The target was a putative competence-damage inducible protein from an Erysipelotrichaceae bacterium, and the binder was a 68-residue minibinder. All structures and binding effects were predicted computationally rather than measured.

Target sequence: MNAKELSAIFRSSGRTLGAIESLTGGLFCETITSVPGASHFFKGGIVTYMTEEKVRLLNISYEEVDKYGVVSEQIASLMASRGARMLSTDYCVSFTGNAGPETMEGKPVGTVYIGFYCYNKVSVYHFELKGTRDEIRKECVNRAIDILAQLISTNN

Starting binder sequence: SEEERRREDEELERIALAFVRGLPKETVTIDVFLYDLETDRLRYRIKFTFIVTEDEIVVEKEDADDGR

Co-folded model of the target and the binder:
């Protein structure tokens, strides 16, 4: 599944998509908007790269961050749910994790959590990806596109 | 209700399996976590472990300790 195919599915469904990115730094948003016609379904995205931006922009508490860490299923879930609310979208995808080259929060390079909001639920996928920083970030985006395609096909 | 929860669990498993079938033939573990956004609480956690080998995809379900 590629961004062009995902765009066709979303446009035909009448559903909207938003994104909240951390480790991927805007790569998902760029990939989606590179396809002409993305404005028909993609409402936008927010890059909450540093911890304090997750707190400030998404109203995630420092207590939650301290308890779970930003590389976690809980924070990925909050990013997706609050992103959907802020952007008023039917679907929202979130990305948090460690693209390397250094460890983060005691997590290995390649530990990633990708959250998927739809219909008042969040599913969080946990992967242990391999590769360079660039390869890990791209793989996050590619996997998110595939999973979104499955989610919208099932719930459509 | 418990019946509605079972249907949701089965739906999530089917979605994850459909995704896993598109992966290269290698060992991959995928954890799926479900949250109830109406209460902002973890409603339940279902861990699906998908092991993709050359010959088959093995699926295991479990309640997993958070372990964090």
């Amino acid at each position: 599944m590629n961004a062009k195919e995902l765009s066709a599915i979303f446009r035909s469904s009448g559903r909207t998509l938003g994104a909240i990115e951390s480790l991927t730094g805007g790569l998902f948003c760029e990939t989606i908007t590179s396809v002409p016609g993305a404005s028909h379904f993609f409402k936008g995205g927010i890059v909450t790269y540093m911890t304090e931006e997750k707190v400030r922009l998404l109203n995630i508490s420092y207590e939650e961050v301290d308890k779970y860490g930003v590389v976690s299923e809980q924070i990925a879930s909050l990013m997706a749910s609050r992103g959907a609310r802020m952007l008023s979208t039917d679907y929202c995808v979130s990305f948090t994790g460690n693209a390397g080259p250094e460890t983060m929060e005691g997590k290995p390079v390649g530990t990633v959590y990708i959250g998927f909001y739809c219909y008042n639920k969040v599913s969080v996928y946990h992967f242990e990806l391999k590769g360079t920083r660039d390869e890990i970030r791209k793989e996050c985006v590619n996997r998110a596109i595939d999973i979104l395609a499955q989610l919208i096909s099932t719930n459509n | 209700s418990e019946e509605e929860r079972r249907r949701e669990d089965e739906e999530l498993e089917r979605i994850a399996l459909a995704f896993v079938r598109g992966l290269p033939k290698e060992t991959v573990t995928i954890d799926v976590f479900l949250y109830d956004l109406e209460t902002d609480r973890l409603r339940y956690r279902i861990k699906f472990t998908f092991i993709v080998t050359e010959d088959e995809i093995v699926v295991e379900k479990e309640d997993a300790d958070d372990g964090r």

The site comprised a target strand (V122 to F127) and helical surfaces carrying E73, Q74, S77, L78 and R82 on one side and R143, D146, I147, Q150 and T154 on the other. The binder's first strand paired with the target strand, and its first helix lay against the latter surface. Each variant was made from the current lead, initially the starting design, and compared with it.

For A18G with I30T, the model expected binding to fall. Glycine in the binder helix only grazed target Q150, which alanine had rested against. On the strand, T30 hydrogen-bonded to the backbone of target H126 and kept F127 but lost Y125. Reduced nonpolar contact or a more flexible helix may have been responsible.

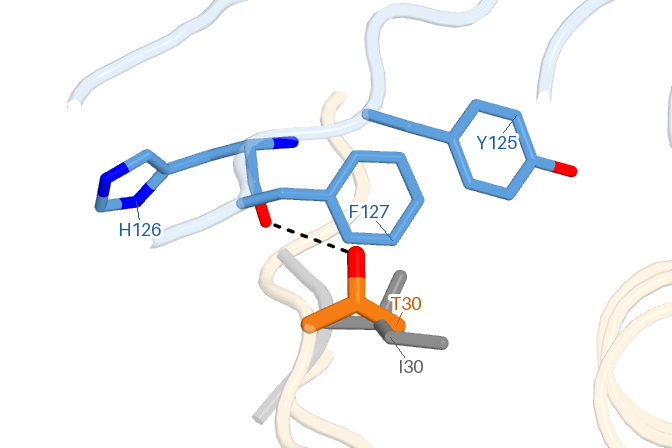
I30T near target Y125, H126 and F127, with the old side chain gray, the new one orange and target residues blue. Throughout, dashed lines are the polar contacts of just the one model drawn; only those that persist from model to model count as bonds in the text.

Computationally, the binder carrying E11R and A16V bound less favorably than the lead. Both mutations lay in the helix. E11 had rested on target T154, whereas arginine only brushed it and neighboring residues. V16 met target Y125 as alanine had, but binder I30 lost that ring. The two effects could not be separated.

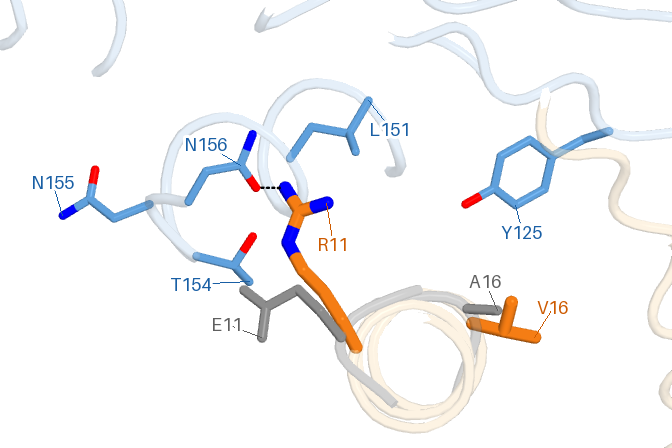
E11R and A16V with target Y125, L151, T154, N155 and N156.

The pair F19T and D31E was predicted to enhance affinity and became the current lead. The smaller T19 in the helix kept contact with target F127, R143 and I147 but left D146, while binder I15 gained Y125 and I147. On the strand, E31 kept its backbone hydrogen bond to target H126 but no longer leaned against that residue. Removing the bulky ring may have let the helix settle, although neither mutation could be credited alone.

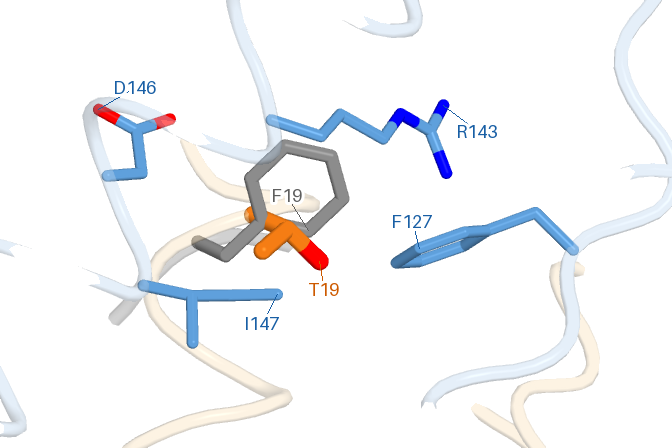
F19T with target F127, R143, D146 and I147, the old binder overlaid on the new pose.

With L23I and F33V, binding was expected to weaken. Loop residue 23 remained at the fringe of target R143. On the strand, V33 retained phenylalanine's contacts with target E73 and V124, including the backbone bond, though valine offers less surface to cover them. Binder T19 also lost target F127.

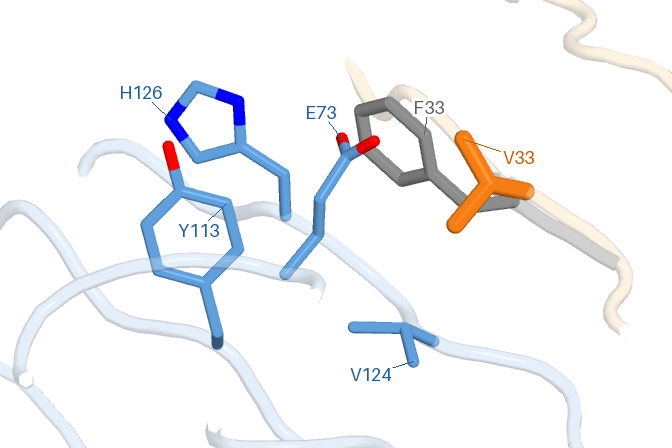
F33V with target E73, Y113, V124 and H126.

In the computed comparison, R21K with K25P bound more favorably, and both were carried forward. Neither loop position touched the target consistently before or after, so contacts did not explain the gain. Proline may have stiffened the loop, but it was not tested alone.

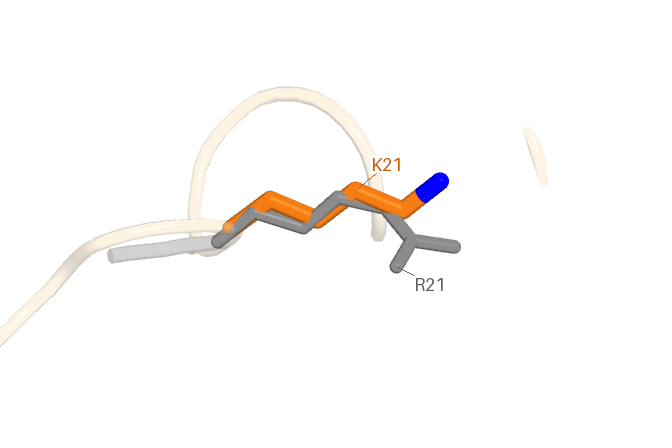
R21K, with no target residue close enough to be drawn.

T19D was predicted to be strongly affinity-reducing. Threonine had nestled against target F127, R143 and I147. Aspartate formed a salt bridge with R143, but gave up F127 and I147 and sat close to the like-charged D146. Repulsion and lost nonpolar contact probably outweighed the new ion pair.

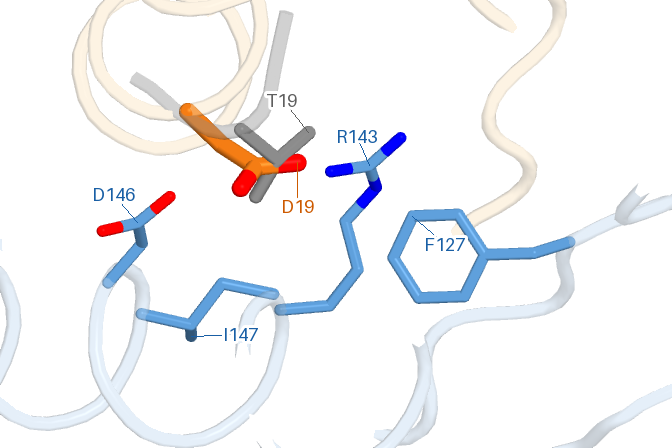
T19D among target F127, R143, D146 and I147.

For A18R, the model expected binding to drop. Arginine lay against target Q150 just as alanine had, and binder E11 gained a hydrogen bond to target T154. These contacts did not account for the decline, although the long, charged side chain found no new partner.

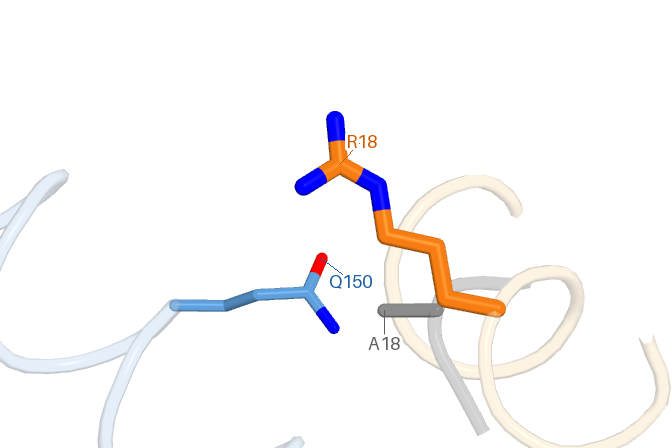
A18R beside target Q150.

Computationally, F33S compared unfavorably with the lead. Serine kept the backbone bond to target V124 and hydrogen-bonded to E73, which also gained polar contacts with binder Y35 and R45. However, the ring's packing against E73 and V124 disappeared, suggesting that polar bonds were a poor substitute for covering this surface.

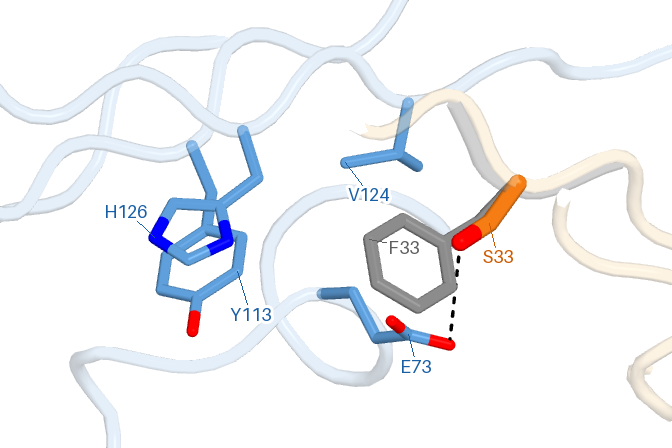
F33S with target E73, Y113, V124 and H126.

E31D, which restored the starting residue, was predicted to reduce affinity. Aspartate kept the backbone bond to target H126 and again leaned against that residue. This hinted that E31 had contributed to the earlier gain, though the contacts offered no clear reason.

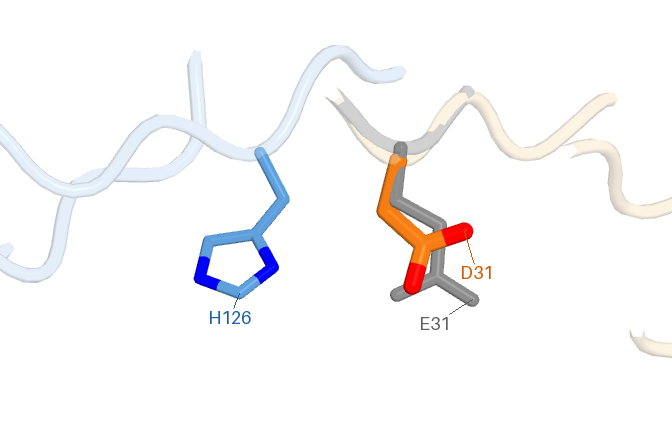
E31D beside target H126.

For D40E, the model expected binding to rise, and this variant became the current lead. The loop residue retained its contact with target L78 and its salt bridge to R82, and added a hydrogen bond to Q74 involving backbone. The extra methylene may have allowed a better fit, despite bringing the carboxylate near the like-charged target E64.

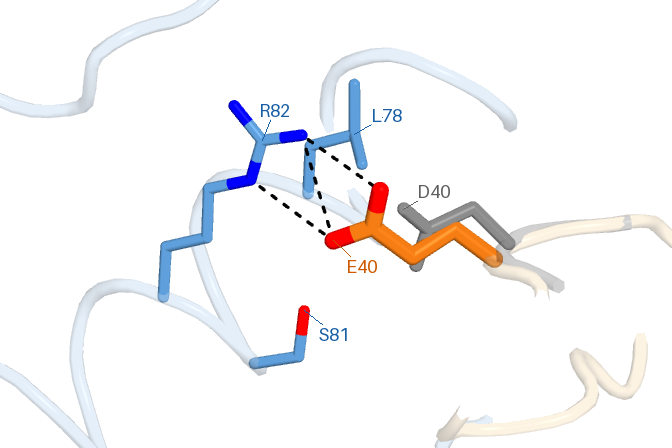
D40E with target L78, S81 and R82.

The binder carrying the loop mutations L23E and L37V was computed to bind less favorably. E23 lost leucine's glancing contact with target R143, while V37 kept target Y117 and N120 and added K121. Nearby, binder K21 gained a salt bridge to target E139, but binder E26 lost one to K130. No single cause stood out.

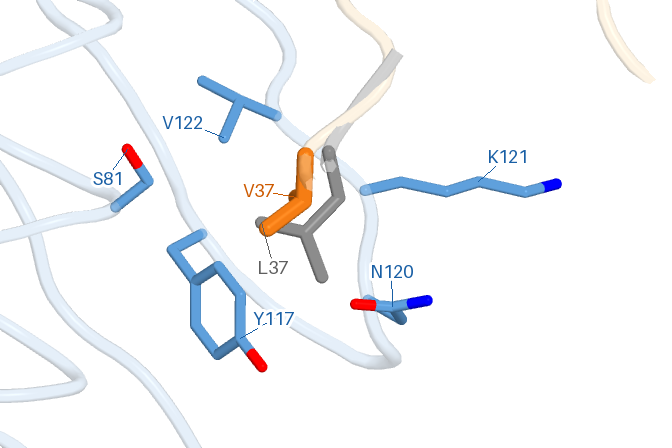
L37V with target S81, Y117, N120, K121 and V122.

E31D, retested on the lead that now carried E40, was predicted to be about affinity-neutral. Aspartate again kept the backbone bond and rested against target H126. The advantage of glutamate therefore appeared uncertain or dependent on context, and E31 was retained.

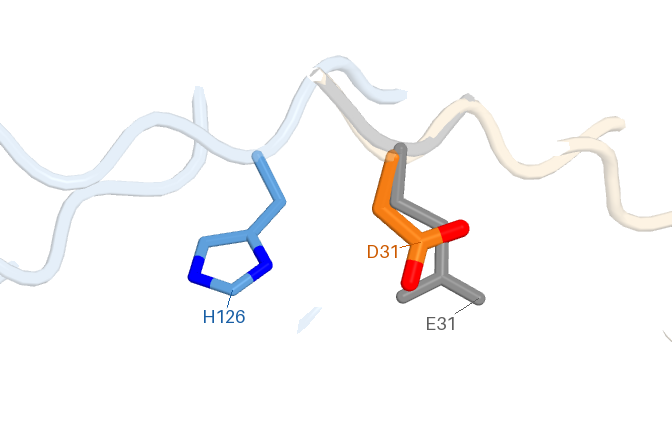
The repeated E31D mutation beside target H126.

With A18S, binding was expected to hold, and the lead was unchanged. Serine preserved alanine's contact with target Q150, suggesting that a small side chain sufficed at this helix position, whether polar or not.

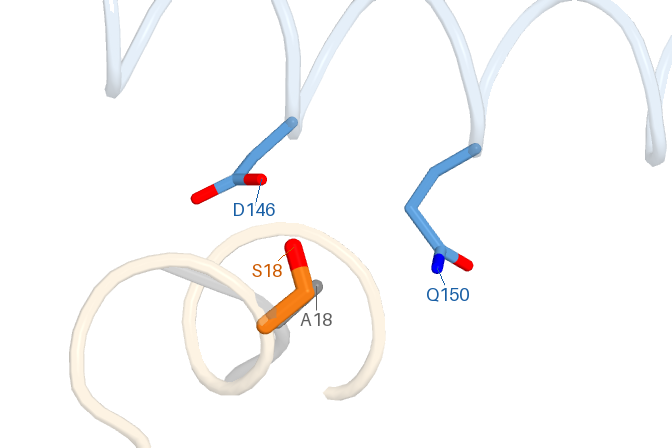
A18S near target D146 and Q150.

Computationally, I15F bound comparably to the lead and was not adopted. Both side chains met target Y125 and Q150, but phenylalanine exchanged I147 for L151 and T154. This patch appeared to accommodate either hydrophobic residue, with no benefit from the ring.

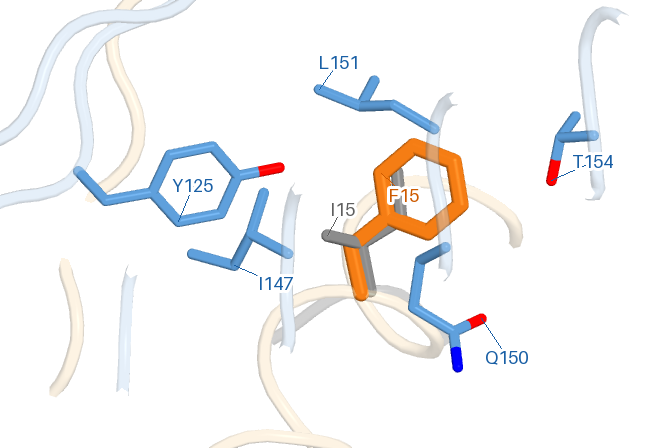
I15F with target Y125, I147, Q150, L151 and T154.

The strand mutations V32M and F33N were together predicted to reduce affinity sharply. M32 touched target Y125 as valine had. N33 kept target E73 and the backbone bond to V124 but no longer covered that valine, and binder Y35 lost its bond to the backbone of target Q74. The result was consistent with F33S, although V32M may have added to the loss.

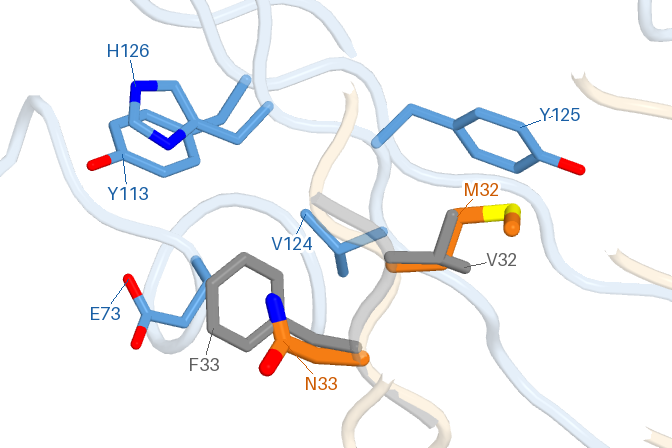
V32M and F33N with target E73, Y113, V124, Y125 and H126.

For A18S with E31A, the model expected binding to fall. The binder adopted a different pose, with S18 only skimming target Q150 and T154. A31 touched target E73, and its backbone paired with V124 instead of H126, suggesting that the strand had slipped out of register. Because A18S alone had made little difference, E31A was the likelier cause.

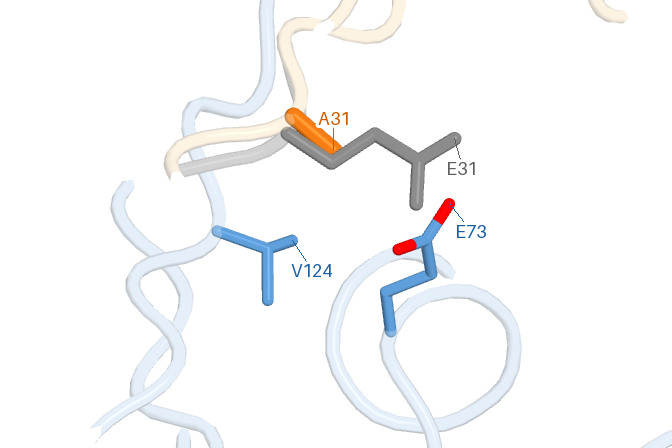
E31A with target E73 and V124, the old binder overlaid on the new pose.

The binder carrying V32K was computed to bind far less favorably. Lysine kept valine's contact with target Y125 and reached S123, but binder T19, L34 and Y35 each lost an interaction. New salt bridges from binder E8 and E11 to target K121 did not compensate. A long, charged side chain probably disturbed the fit where the binder's strand and helix converged on Y125.

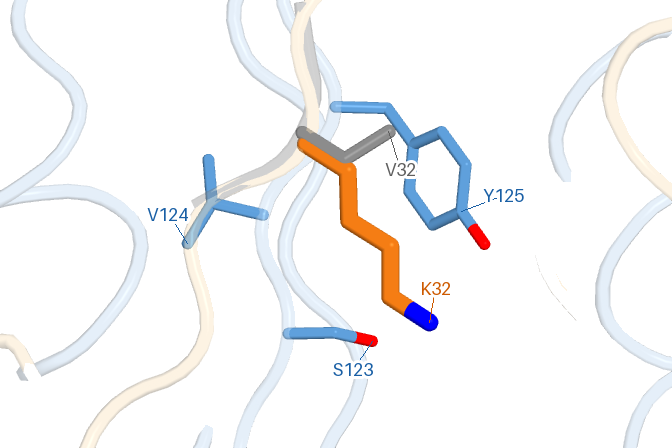
V32K with target S123, V124 and Y125.

F33M with E40D was predicted to be affinity-reducing. Methionine preserved the contacts with target E73 and V124 and reached Y113. The shorter D40 lost its bonds to target Q74 and R82 and only grazed L78, while binder Y35 also let go of Q74. Since this reversed a favorable mutation, the decline could not be assigned to methionine.

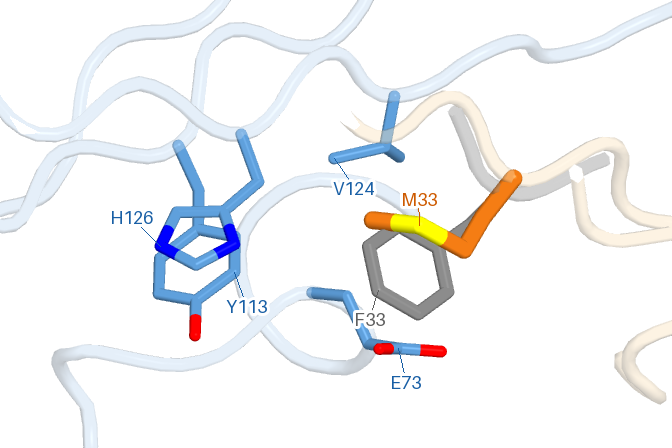
F33M with target E73, Y113, V124 and H126.

For A16I with Y35N, the model expected binding to fall steeply. I16 in the helix made fuller contact with target Y125, while binder T19 lost target F127 and R143. On the strand, Y35 had spanned target E73, Q74, S77, V122 and V124 and hydrogen-bonded to Q74. Asparagine was left with the backbone bond to V122 and a new bond to S77. Losing the tyrosine was the likelier cause, but it was not isolated.

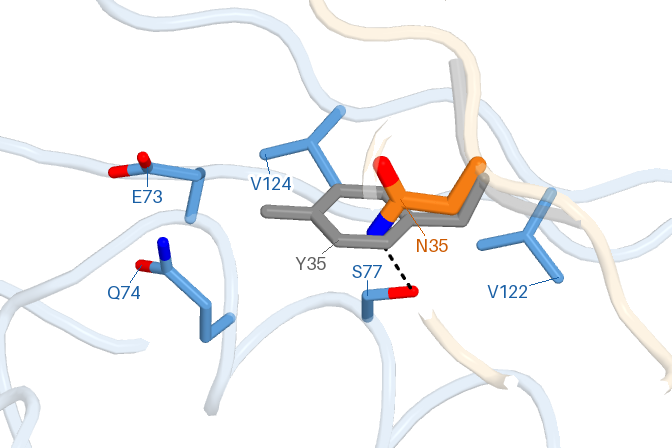
Y35N with target E73, Q74, S77, V122 and V124.

The best design overall carried F19T, R21K, K25P, D31E and D40E. It was predicted to bind far better than the starting design, and its interface was modelled with confidence.

Final binder sequence: SEEERRREDEELERIALATVKGLPPETVTIEVFLYDLETERLRYRIKFTFIVTEDEIVVEKEDADDGR

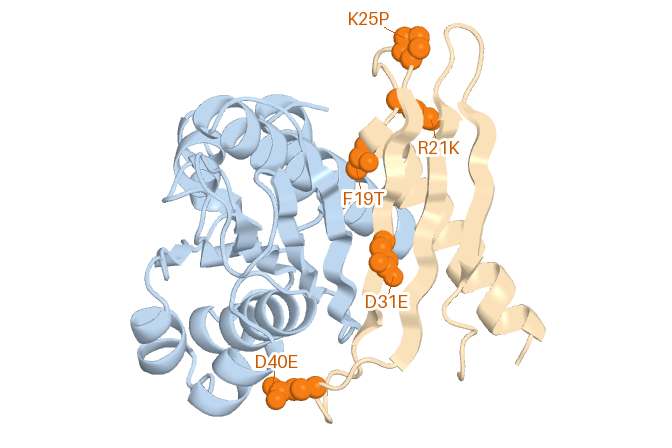
The final complex, with the target pale blue, the binder pale orange and side chains that differ from the start as orange spheres.

Taken together, the predictions favored a binder strand held in register, with the backbones of residues 31, 33 and 35 bonded to target H126, V124 and V122. They favored an acidic residue at 31, a compact nonpolar one at 32 against target Y125, and aromatic rings at 33 and 35 over target E73, V124 and, for Y35, Q74. In the binder helix, isoleucine or phenylalanine suited position 15, alanine or serine suited 18, and threonine suited 19 beside target F127 and I147. In the loops, glutamate was preferred to aspartate at 40, near target L78 and R82, and the K21 and P25 pair was favored without steady target contact. The predictions argued against aspartate at 19, arginine at 18, lysine at 32 and small polar replacements for the rings, even where these brought new hydrogen bonds or salt bridges.